# Mutating a helical minibinder against a WYL domain-containing protein

The target was a WYL domain-containing protein from Bacillaceae, or possibly one domain of it, and the binder was a 77-residue minibinder.

Target sequence: MTNLLMRCIQERAAIEMIYLSEKGVISHRLITPYSFDGKLITAYCAVRKQIRTFELKNILSVQFRFLPS

Starting binder: QNAVEEVAKSPEFQEKYKAMPPKYQKWVENFFKNAELVKEINGGSFSKKEYEDEAKKLKKLLDFLAQIAKEEAEANQ

A model of the two together, with the target as the first chain:
Amino acid sequence: MTNLLMRCIQERAAIEMIYLSEKGVISHRLITPYSFDGKLITAYCAVRKQIRTFELKNILSVQFRFLPS
Amino acid sequence: QNAVEEVAKSPEFQEKYKAMPPKYQKWVENFFKNAELVKEINGGSFSKKEYEDEAKKLKKLLDFLAQIAKEEAEANQ
Repeated sequence: MTNLLMRCIQERAAIEMIYLSEKGVISHRLITPYSFDGKLITAYCAVRKQIRTFELKNILSVQFRFLPS
Repeated sequence: QNAVEEVAKSPEFQEKYKAMPPKYQKWVENFFKNAELVKEINGGSFSKKEYEDEAKKLKKLLDFLAQIAKEEAEANQ
């Protein structure tokens, strides 16, 4: 899981995630991750068209869409 | 003792999981992989409260996916 996340950061590959917000709202999001510090993921959020931070603990699930190379 | 495991074994969870299409089942399977990553970063173990928090997240994820699957099925009618 961590290796796949680092690969997505290196390749600028998009990740689908299901995220639980601070307000308790669950959403499906498409993000392009830039960095991960062990607690927070910094990523471009396609729907919002801006860079956001996401807490790992609030990520309910992810799917990696990149193809192995 | 493990609240996540108790939820996963429950009849309600099993019924909803088995009823949803494989693409949504994959999201549920990836929850468990993500939970293991969080545990590793958190020092390799969860407290009782952390297991309870993860169990609440699993229930929320299941309900969210079940609702999406239901809406998809109704749209295809």

The site centered on the target's strands, where I18, L20, I26 and L60 offered a hydrophobic surface beside the accessible backbone of S61 and V62. It extended to target M1, F36 and L56. Binder helix 3 laid W27 across the strands, hydrogen-bonded to the target backbone through N30 and N34, and continued through K33, L37, V38 and I41. Binder helix 4 contributed K57, K60, L61, F64 and L65.

All structures and effects on binding were computed, and none was measured. Each trial was built on the best design so far, called the reference, and compared with it.

## Trial 1: K26H/W27T/N30L

K26H/W27T/N30L was predicted to be strongly deleterious. In the reference, binder K26 touched target Q63, the tryptophan covered target E16 to I18, H28 and S61 to Q63, and the asparagine hydrogen-bonded to the backbone of target V62. The variant could not be placed reliably on the target. Losing the broad indole ring was a plausible cause, although the mutations were not separated.

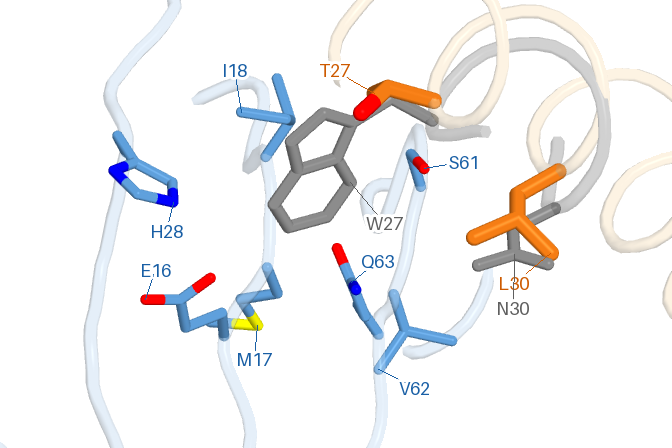
Binder W27T and N30L, with old side chains in gray and new ones in orange, beside target residues including I18, H28 and V62 in blue. These views use one predicted model apiece and draw its polar contacts as dashes; some don't hold up in repeat predictions, and the text doesn't count them.

## Trial 2: K60M

K60M was predicted to be neutral and was not kept. Methionine lay against target L20 and I26, just as lysine had. The lysine's aliphatic stem presumably supplied this contact, with little need for its charge.

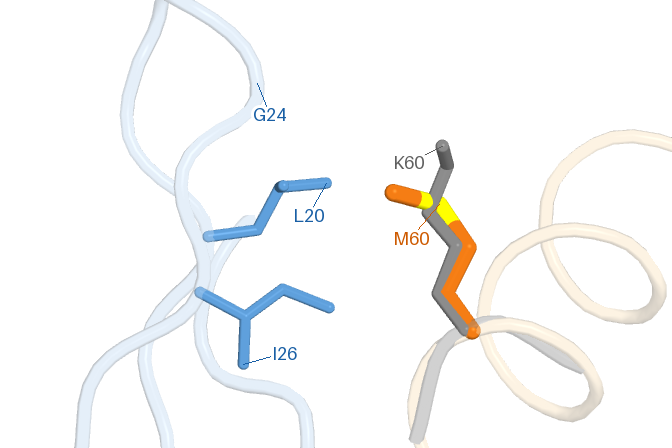
Binder K60M beside target L20, G24 and I26.

## Trial 3: I41E

I41E gave a far better predicted binder and became the reference. Isoleucine had rested against target F36, whereas glutamate lay against G38 in a target loop. A flexible side chain may have suited this edge of the site better than a branched hydrocarbon, but the small change in contacts did not explain so large a gain.

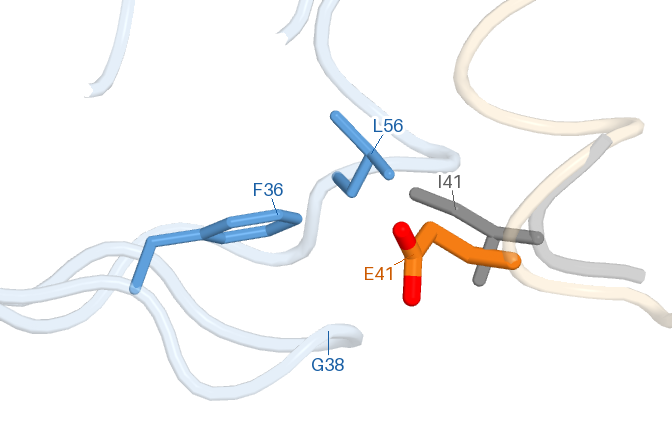
Binder I41E near target F36, G38 and L56.

## Trial 4: E41L

E41L was computed to be unfavorable, so glutamate stayed. Leucine gave up target G38 and returned to F36, much like the original isoleucine. The resemblance suggested that branched aliphatic residues fitted poorly here, even with an aromatic neighbor available.

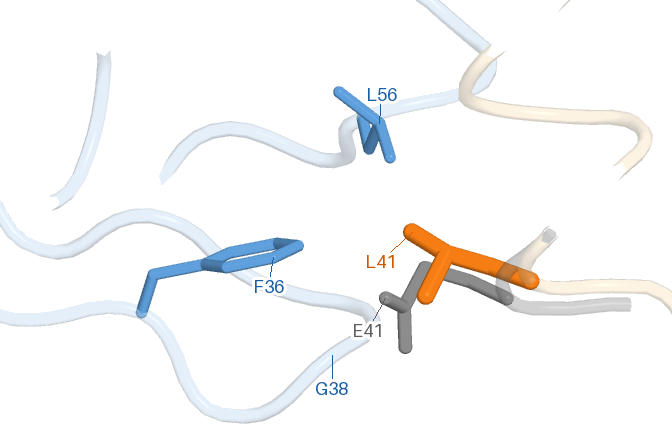
Binder E41L with target F36, G38 and L56.

## Trial 5: N34V

N34V was predicted to be beneficial and was carried forward. Asparagine had hydrogen-bonded to the backbone of target I59, and valine made a packing contact with the same residue. Burying an amide costs its interactions with water, so a small nonpolar group may have been the better bargain.

Elsewhere, binder K23 gained a backbone hydrogen bond to target Q63, binder N30 reached target M1, and binder E41 reached target K39. Binder L37 lost touch with target L56.

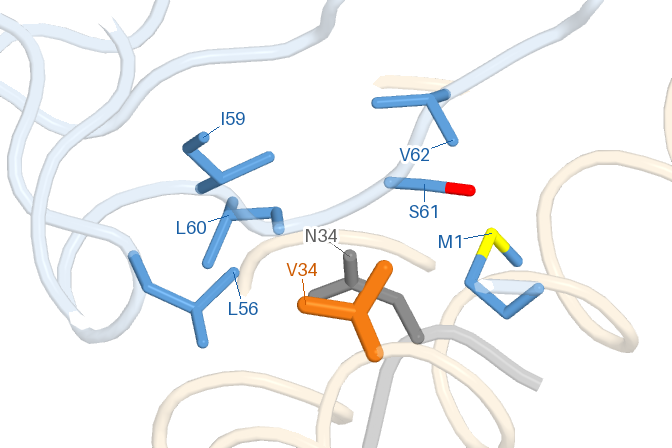
Binder N34V among target residues including L56, I59, S61 and V62.

## Trial 6: W27K/N30E/K57H

W27K/N30E/K57H made a much poorer predicted binder and was set aside. It replaced the tryptophan along with the side chains that hydrogen-bonded to the backbones of target V62 and K57. No trustworthy pose emerged, so the new contacts could not be read, nor the loss assigned to one mutation.

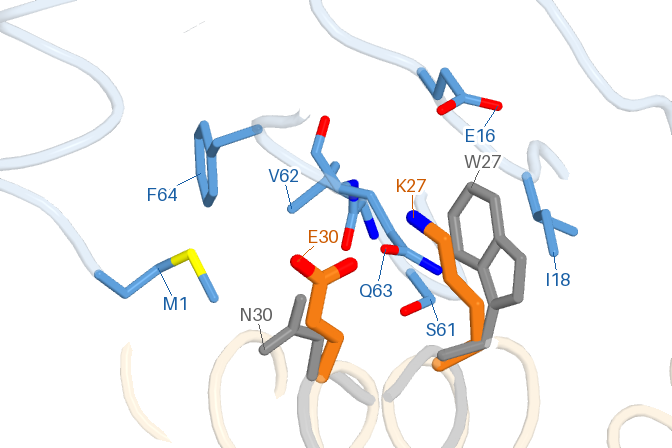
Binder W27K and N30E, with the variant laid onto the reference pose, near target E16, I18, V62 and Q63.

## Trial 7: E41Q

The prediction for E41Q was neutral, leaving the reference unchanged. Glutamate had touched target G38 and K39, and glutamine retained the latter contact. Since the two are nearly the same shape, the negative charge appeared dispensable despite the nearby lysine.

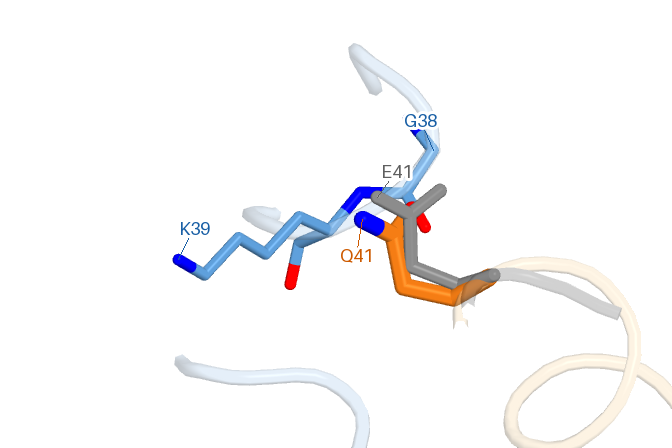
Binder E41Q beside target G38 and K39.

## Trial 8: W27Q

W27Q was predicted to be deleterious, and tryptophan was retained. Glutamine preserved the backbone hydrogen bond to target S61 and the contact with Q63, but no longer covered target E16, M17, I18, H28 or V62. Backbone hydrogen bonds from binder K23 and F31 also disappeared, while binder L61 and L65 gained some packing. This single mutation pointed to the indole's large flat surface as the useful feature.

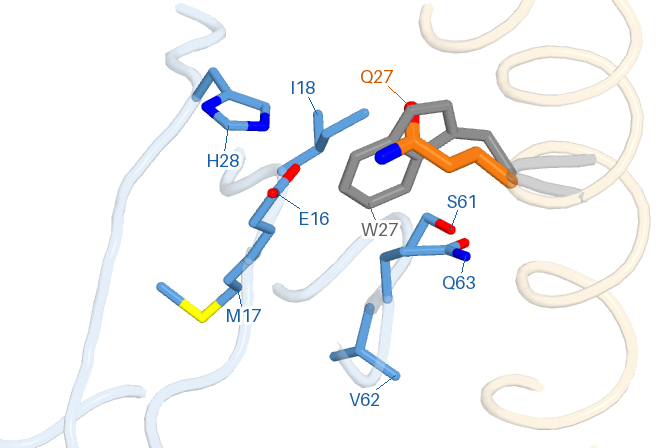
Binder W27Q against target E16 to I18, H28 and S61 to Q63.

## Trial 9: W27R/K60T/F64W

Together, W27R/K60T/F64W were computed to be unfavorable and were dropped. Arginine formed a salt bridge with target E16 and kept the I18 contact and the backbone bond to S61, yet covered much less than tryptophan. Threonine still touched target I26, while binder W64 held target I18 and I26 but lost S27 and H28. The new charge pair apparently did not offset the combined losses.

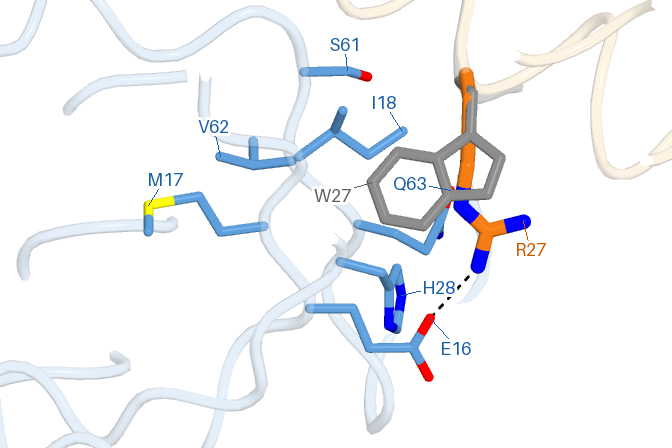
Binder W27R with target residues including E16, I18 and S61.

## Trial 10: K33E

K33E yielded a poorer predicted binder and was not adopted. Lysine had lain against target M1, whereas glutamate made backbone-mediated hydrogen bonds with target N3 and L4. Contacts shifted along the helix: binder N30 also left target M1, binder V38 left target K57, and binder L37 reached target N3 and L56. That rearrangement, or the charge reversal itself, may have cost more than the new bonds returned.

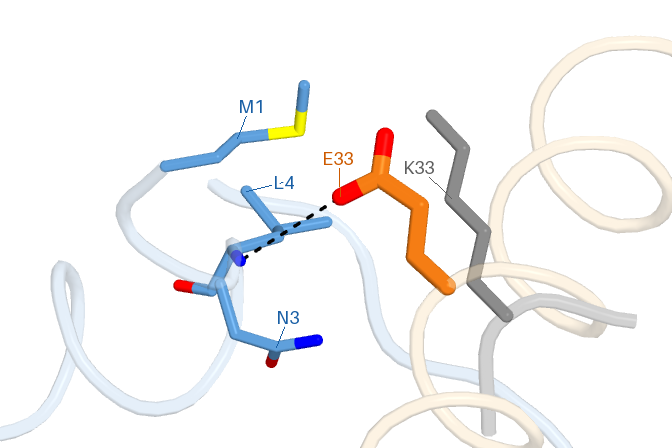
Binder K33E near target M1, N3 and L4.

## Trial 11: L37P/K57H/L61F

L37P/K57H/L61F was computed to be highly unfavorable, and the reference stood. Proline still touched target M1, but binder N30 and K33 lost that contact and binder V38 lost target L56. Histidine lay against target L20 and L60 without the hydrogen bond to the backbone of target K57. Phenylalanine kept target I18 and L60 and added S61. Proline lacks the amide hydrogen a helix needs, so distortion of helix 3 was a likely contributor, though it was not tested alone.

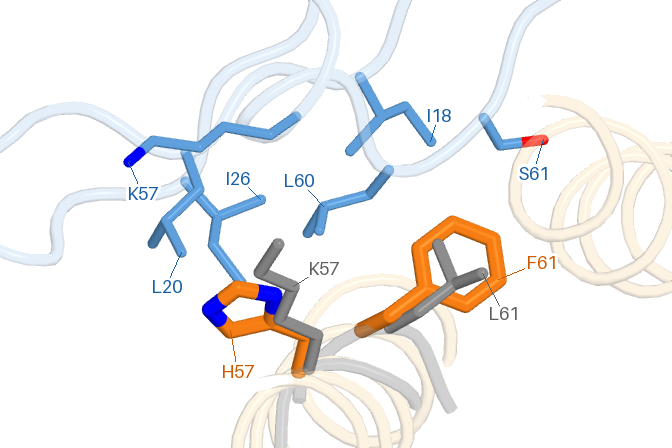
Binder L61F and K57H with target I18, L20, K57, L60 and S61.

## Trial 12: K57Q

K57Q was predicted to be neutral, so lysine remained. Glutamine reproduced both the hydrogen bond to the backbone of target K57 and the packing against target L60. Either side chain can donate to a carbonyl, which suggested that donor ability and reach mattered more than positive charge.

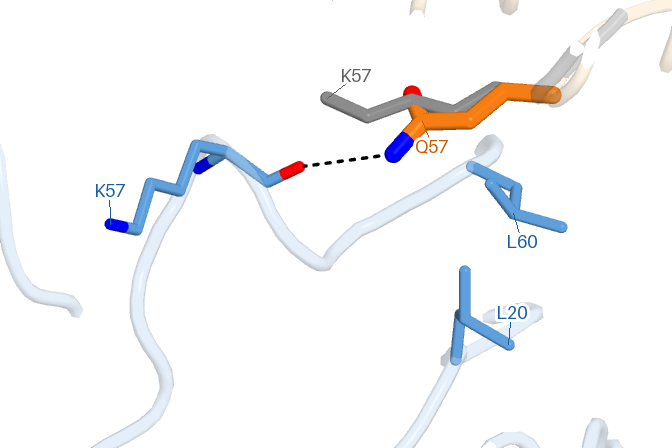
Binder K57Q beside target L20, K57 and L60.

## Trial 13: F64R

With F64R the design became a poorer predicted binder, and the mutation was discarded. Phenylalanine had spanned target I18, I26, S27 and H28, but arginine touched only I26. A flexible, charged side chain was probably a weak substitute for a ring over the two isoleucines.

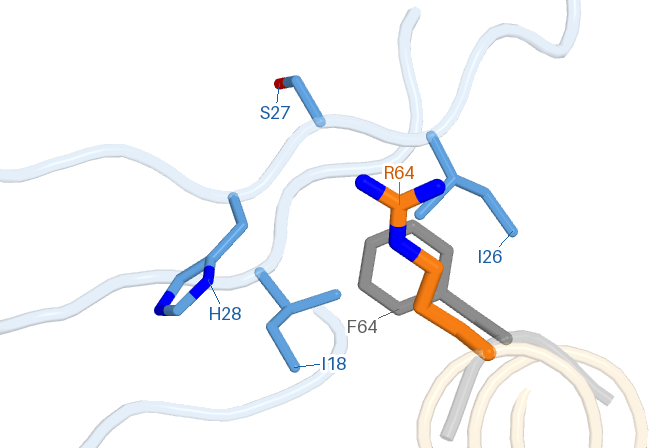
Binder F64R against target I18, I26, S27 and H28.

## Trial 14: K57E

K57E was predicted to be deleterious and was not kept. Glutamate contacted target L20 and L60 but lost the hydrogen bond to the backbone of target K57. The comparison with glutamine was informative: the shapes are similar, but a carboxylate cannot donate to a carbonyl, which could account for the difference.

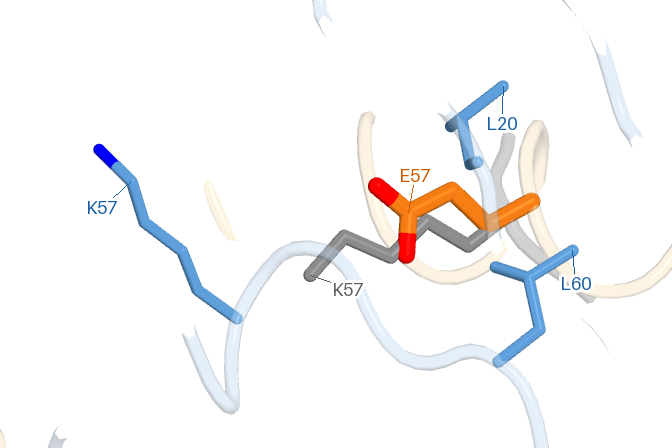
Binder K57E beside target L20, K57 and L60.

## Trial 15: E41M/F64Y/L65F

E41M/F64Y/L65F was computed to be favorable, and all three mutations entered the reference. Methionine kept target G38, gave up K39 and added F36 and L56. Tyrosine held target I18 and I26 while losing S27 and H28. Binder F65 settled against target I18, which leucine had only grazed.

Binder V34 and L61 also gained target S61, and binder L37 regained target L56, although the backbone hydrogen bonds from binder K23 and F31 were lost. Fuller hydrophobic packing was a reasonable explanation, but no single mutation could be credited. Methionine shares the flexible stem of glutamate and glutamine, consistent with the earlier pattern at binder position 41.

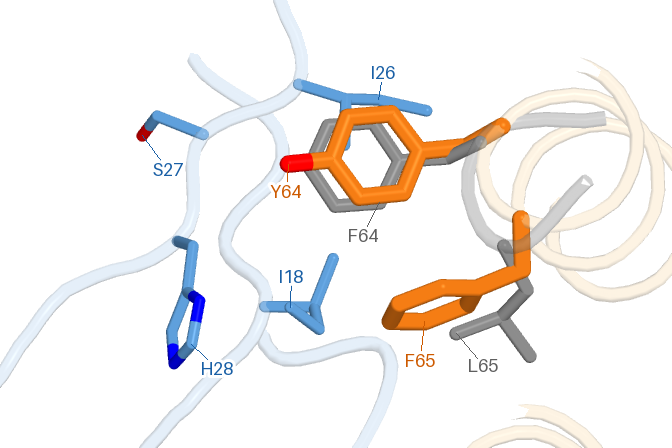
Binder F64Y and L65F with target I18, I26, S27 and H28.

## Trial 16: N30E/K33L/V38L

The net effect of N30E/K33L/V38L was predicted to be neutral, and none was retained. Glutamate lost the hydrogen bond to target V62 and merely brushed the strand, while binder L33 scarcely reached target M1. Binder L38 kept target L56 and added K57. Either each change mattered little, or gains and losses canceled.

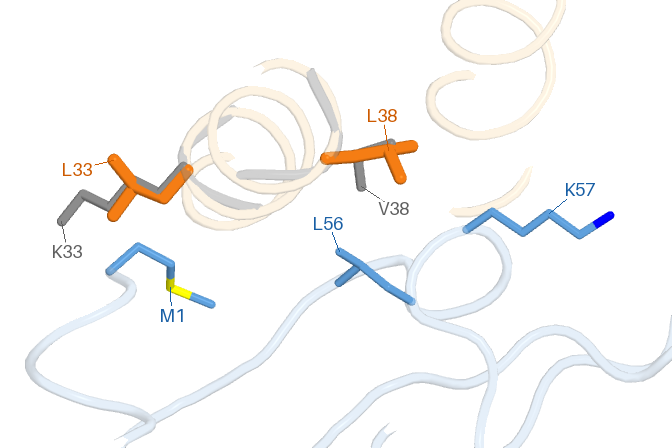
Binder V38L and K33L near target M1, L56 and K57.

## Trial 17: Y64N

Y64N was computed to be unfavorable, so tyrosine stayed. The short amide touched target I26 but no longer reached I18. Arginine had lost the same contact, strengthening the inference that this position needed a ring to bridge both isoleucines.

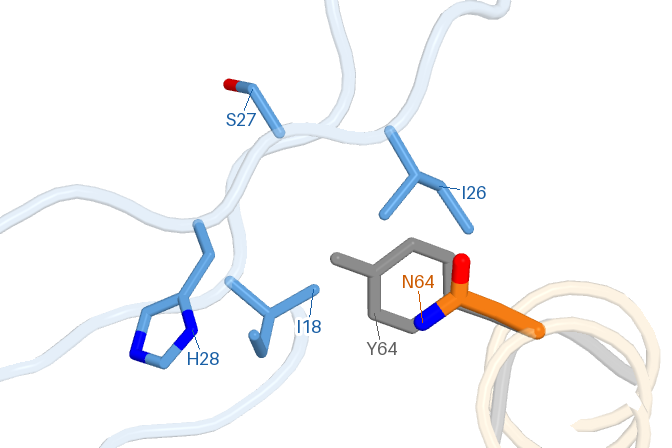
Binder Y64N against target I18, I26, S27 and H28.

## Trial 18: N30V

N30V came out neutral in the prediction and was not carried forward. Valine exchanged the hydrogen bond to the backbone of target V62 for packing against that residue. Binder V38 gained target K57, while binder V34 lost target S61. As in trial 16, the asparagine's hydrogen bond seemed replaceable.

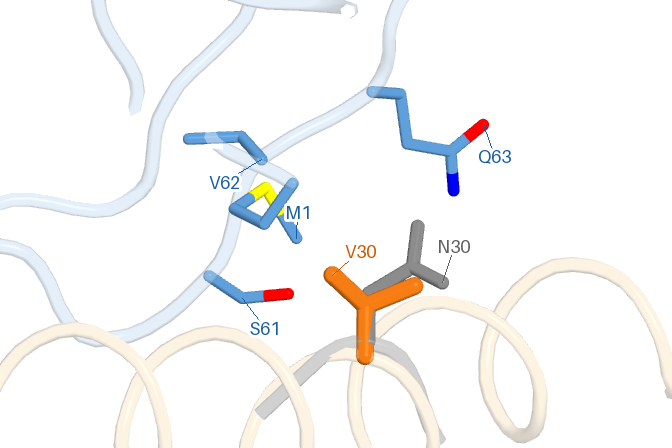
Binder N30V near target M1, S61, V62 and Q63.

## Trial 19: K57I

K57I was predicted to be deleterious, leaving the reference in place. Isoleucine maintained contact with target L60 but could not hydrogen-bond to the backbone of target K57, and binder K60 also lost target L20. As with glutamate, packing alone appeared insufficient here.

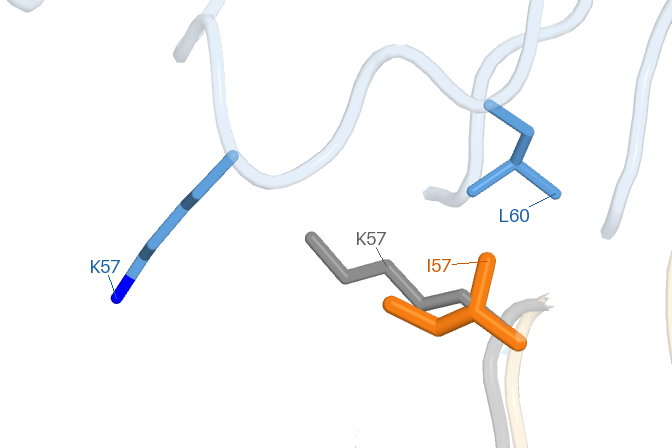
Binder K57I beside target K57 and L60.

## The final design: N34V/I41M/F64Y/L65F

The best design was the one from trial 15. It was a far better predicted binder than the start, with a confidently modelled interface.

Final sequence: QNAVEEVAKSPEFQEKYKAMPPKYQKWVENFFKVAELVKEMNGGSFSKKEYEDEAKKLKKLLDYFAQIAKEEAEANQ

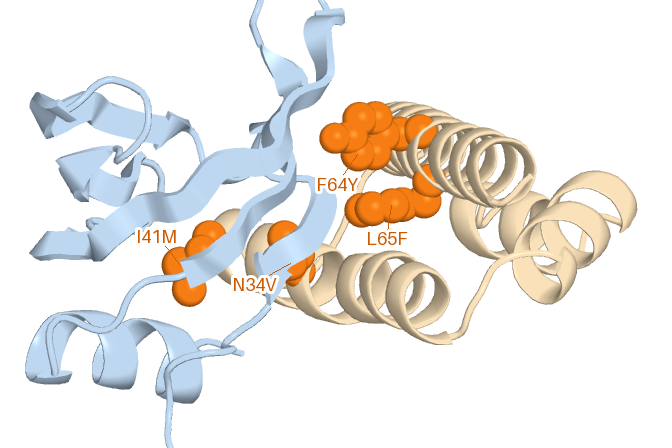
The whole final complex, with the target in pale blue, the binder in pale orange and the side chains that differ from the start as orange spheres.

## What this target wants from a binder

The predictions favored aromatic cover around target I18. Tryptophan at binder position 27 gave the broadest contact, and every variant lacking it fared worse. At binder position 64, phenylalanine or tyrosine bridged target I18 and I26, which arginine and asparagine failed to do. Binder L61 and F65 completed this patch, although their separate contributions were not established.

At binder position 57, the predictions favored a long hydrogen-bond donor, lysine or glutamine, directed at the backbone of target K57. Other polar contacts seemed less important: valine was preferred to asparagine at binder position 34 and tolerated at 30, and methionine could replace lysine at 60. Binder position 41 did best with a flexible side chain reaching the target loop around G38, whether glutamate, glutamine or, in combination with other mutations, methionine.

The predictions argued against isoleucine or leucine at binder position 41, glutamate at 33, a side chain unable to donate a hydrogen bond at 57, and loss of the rings at 27 or 64. Proline within helix 3 was probably also unfavorable, though it appeared only alongside other mutations.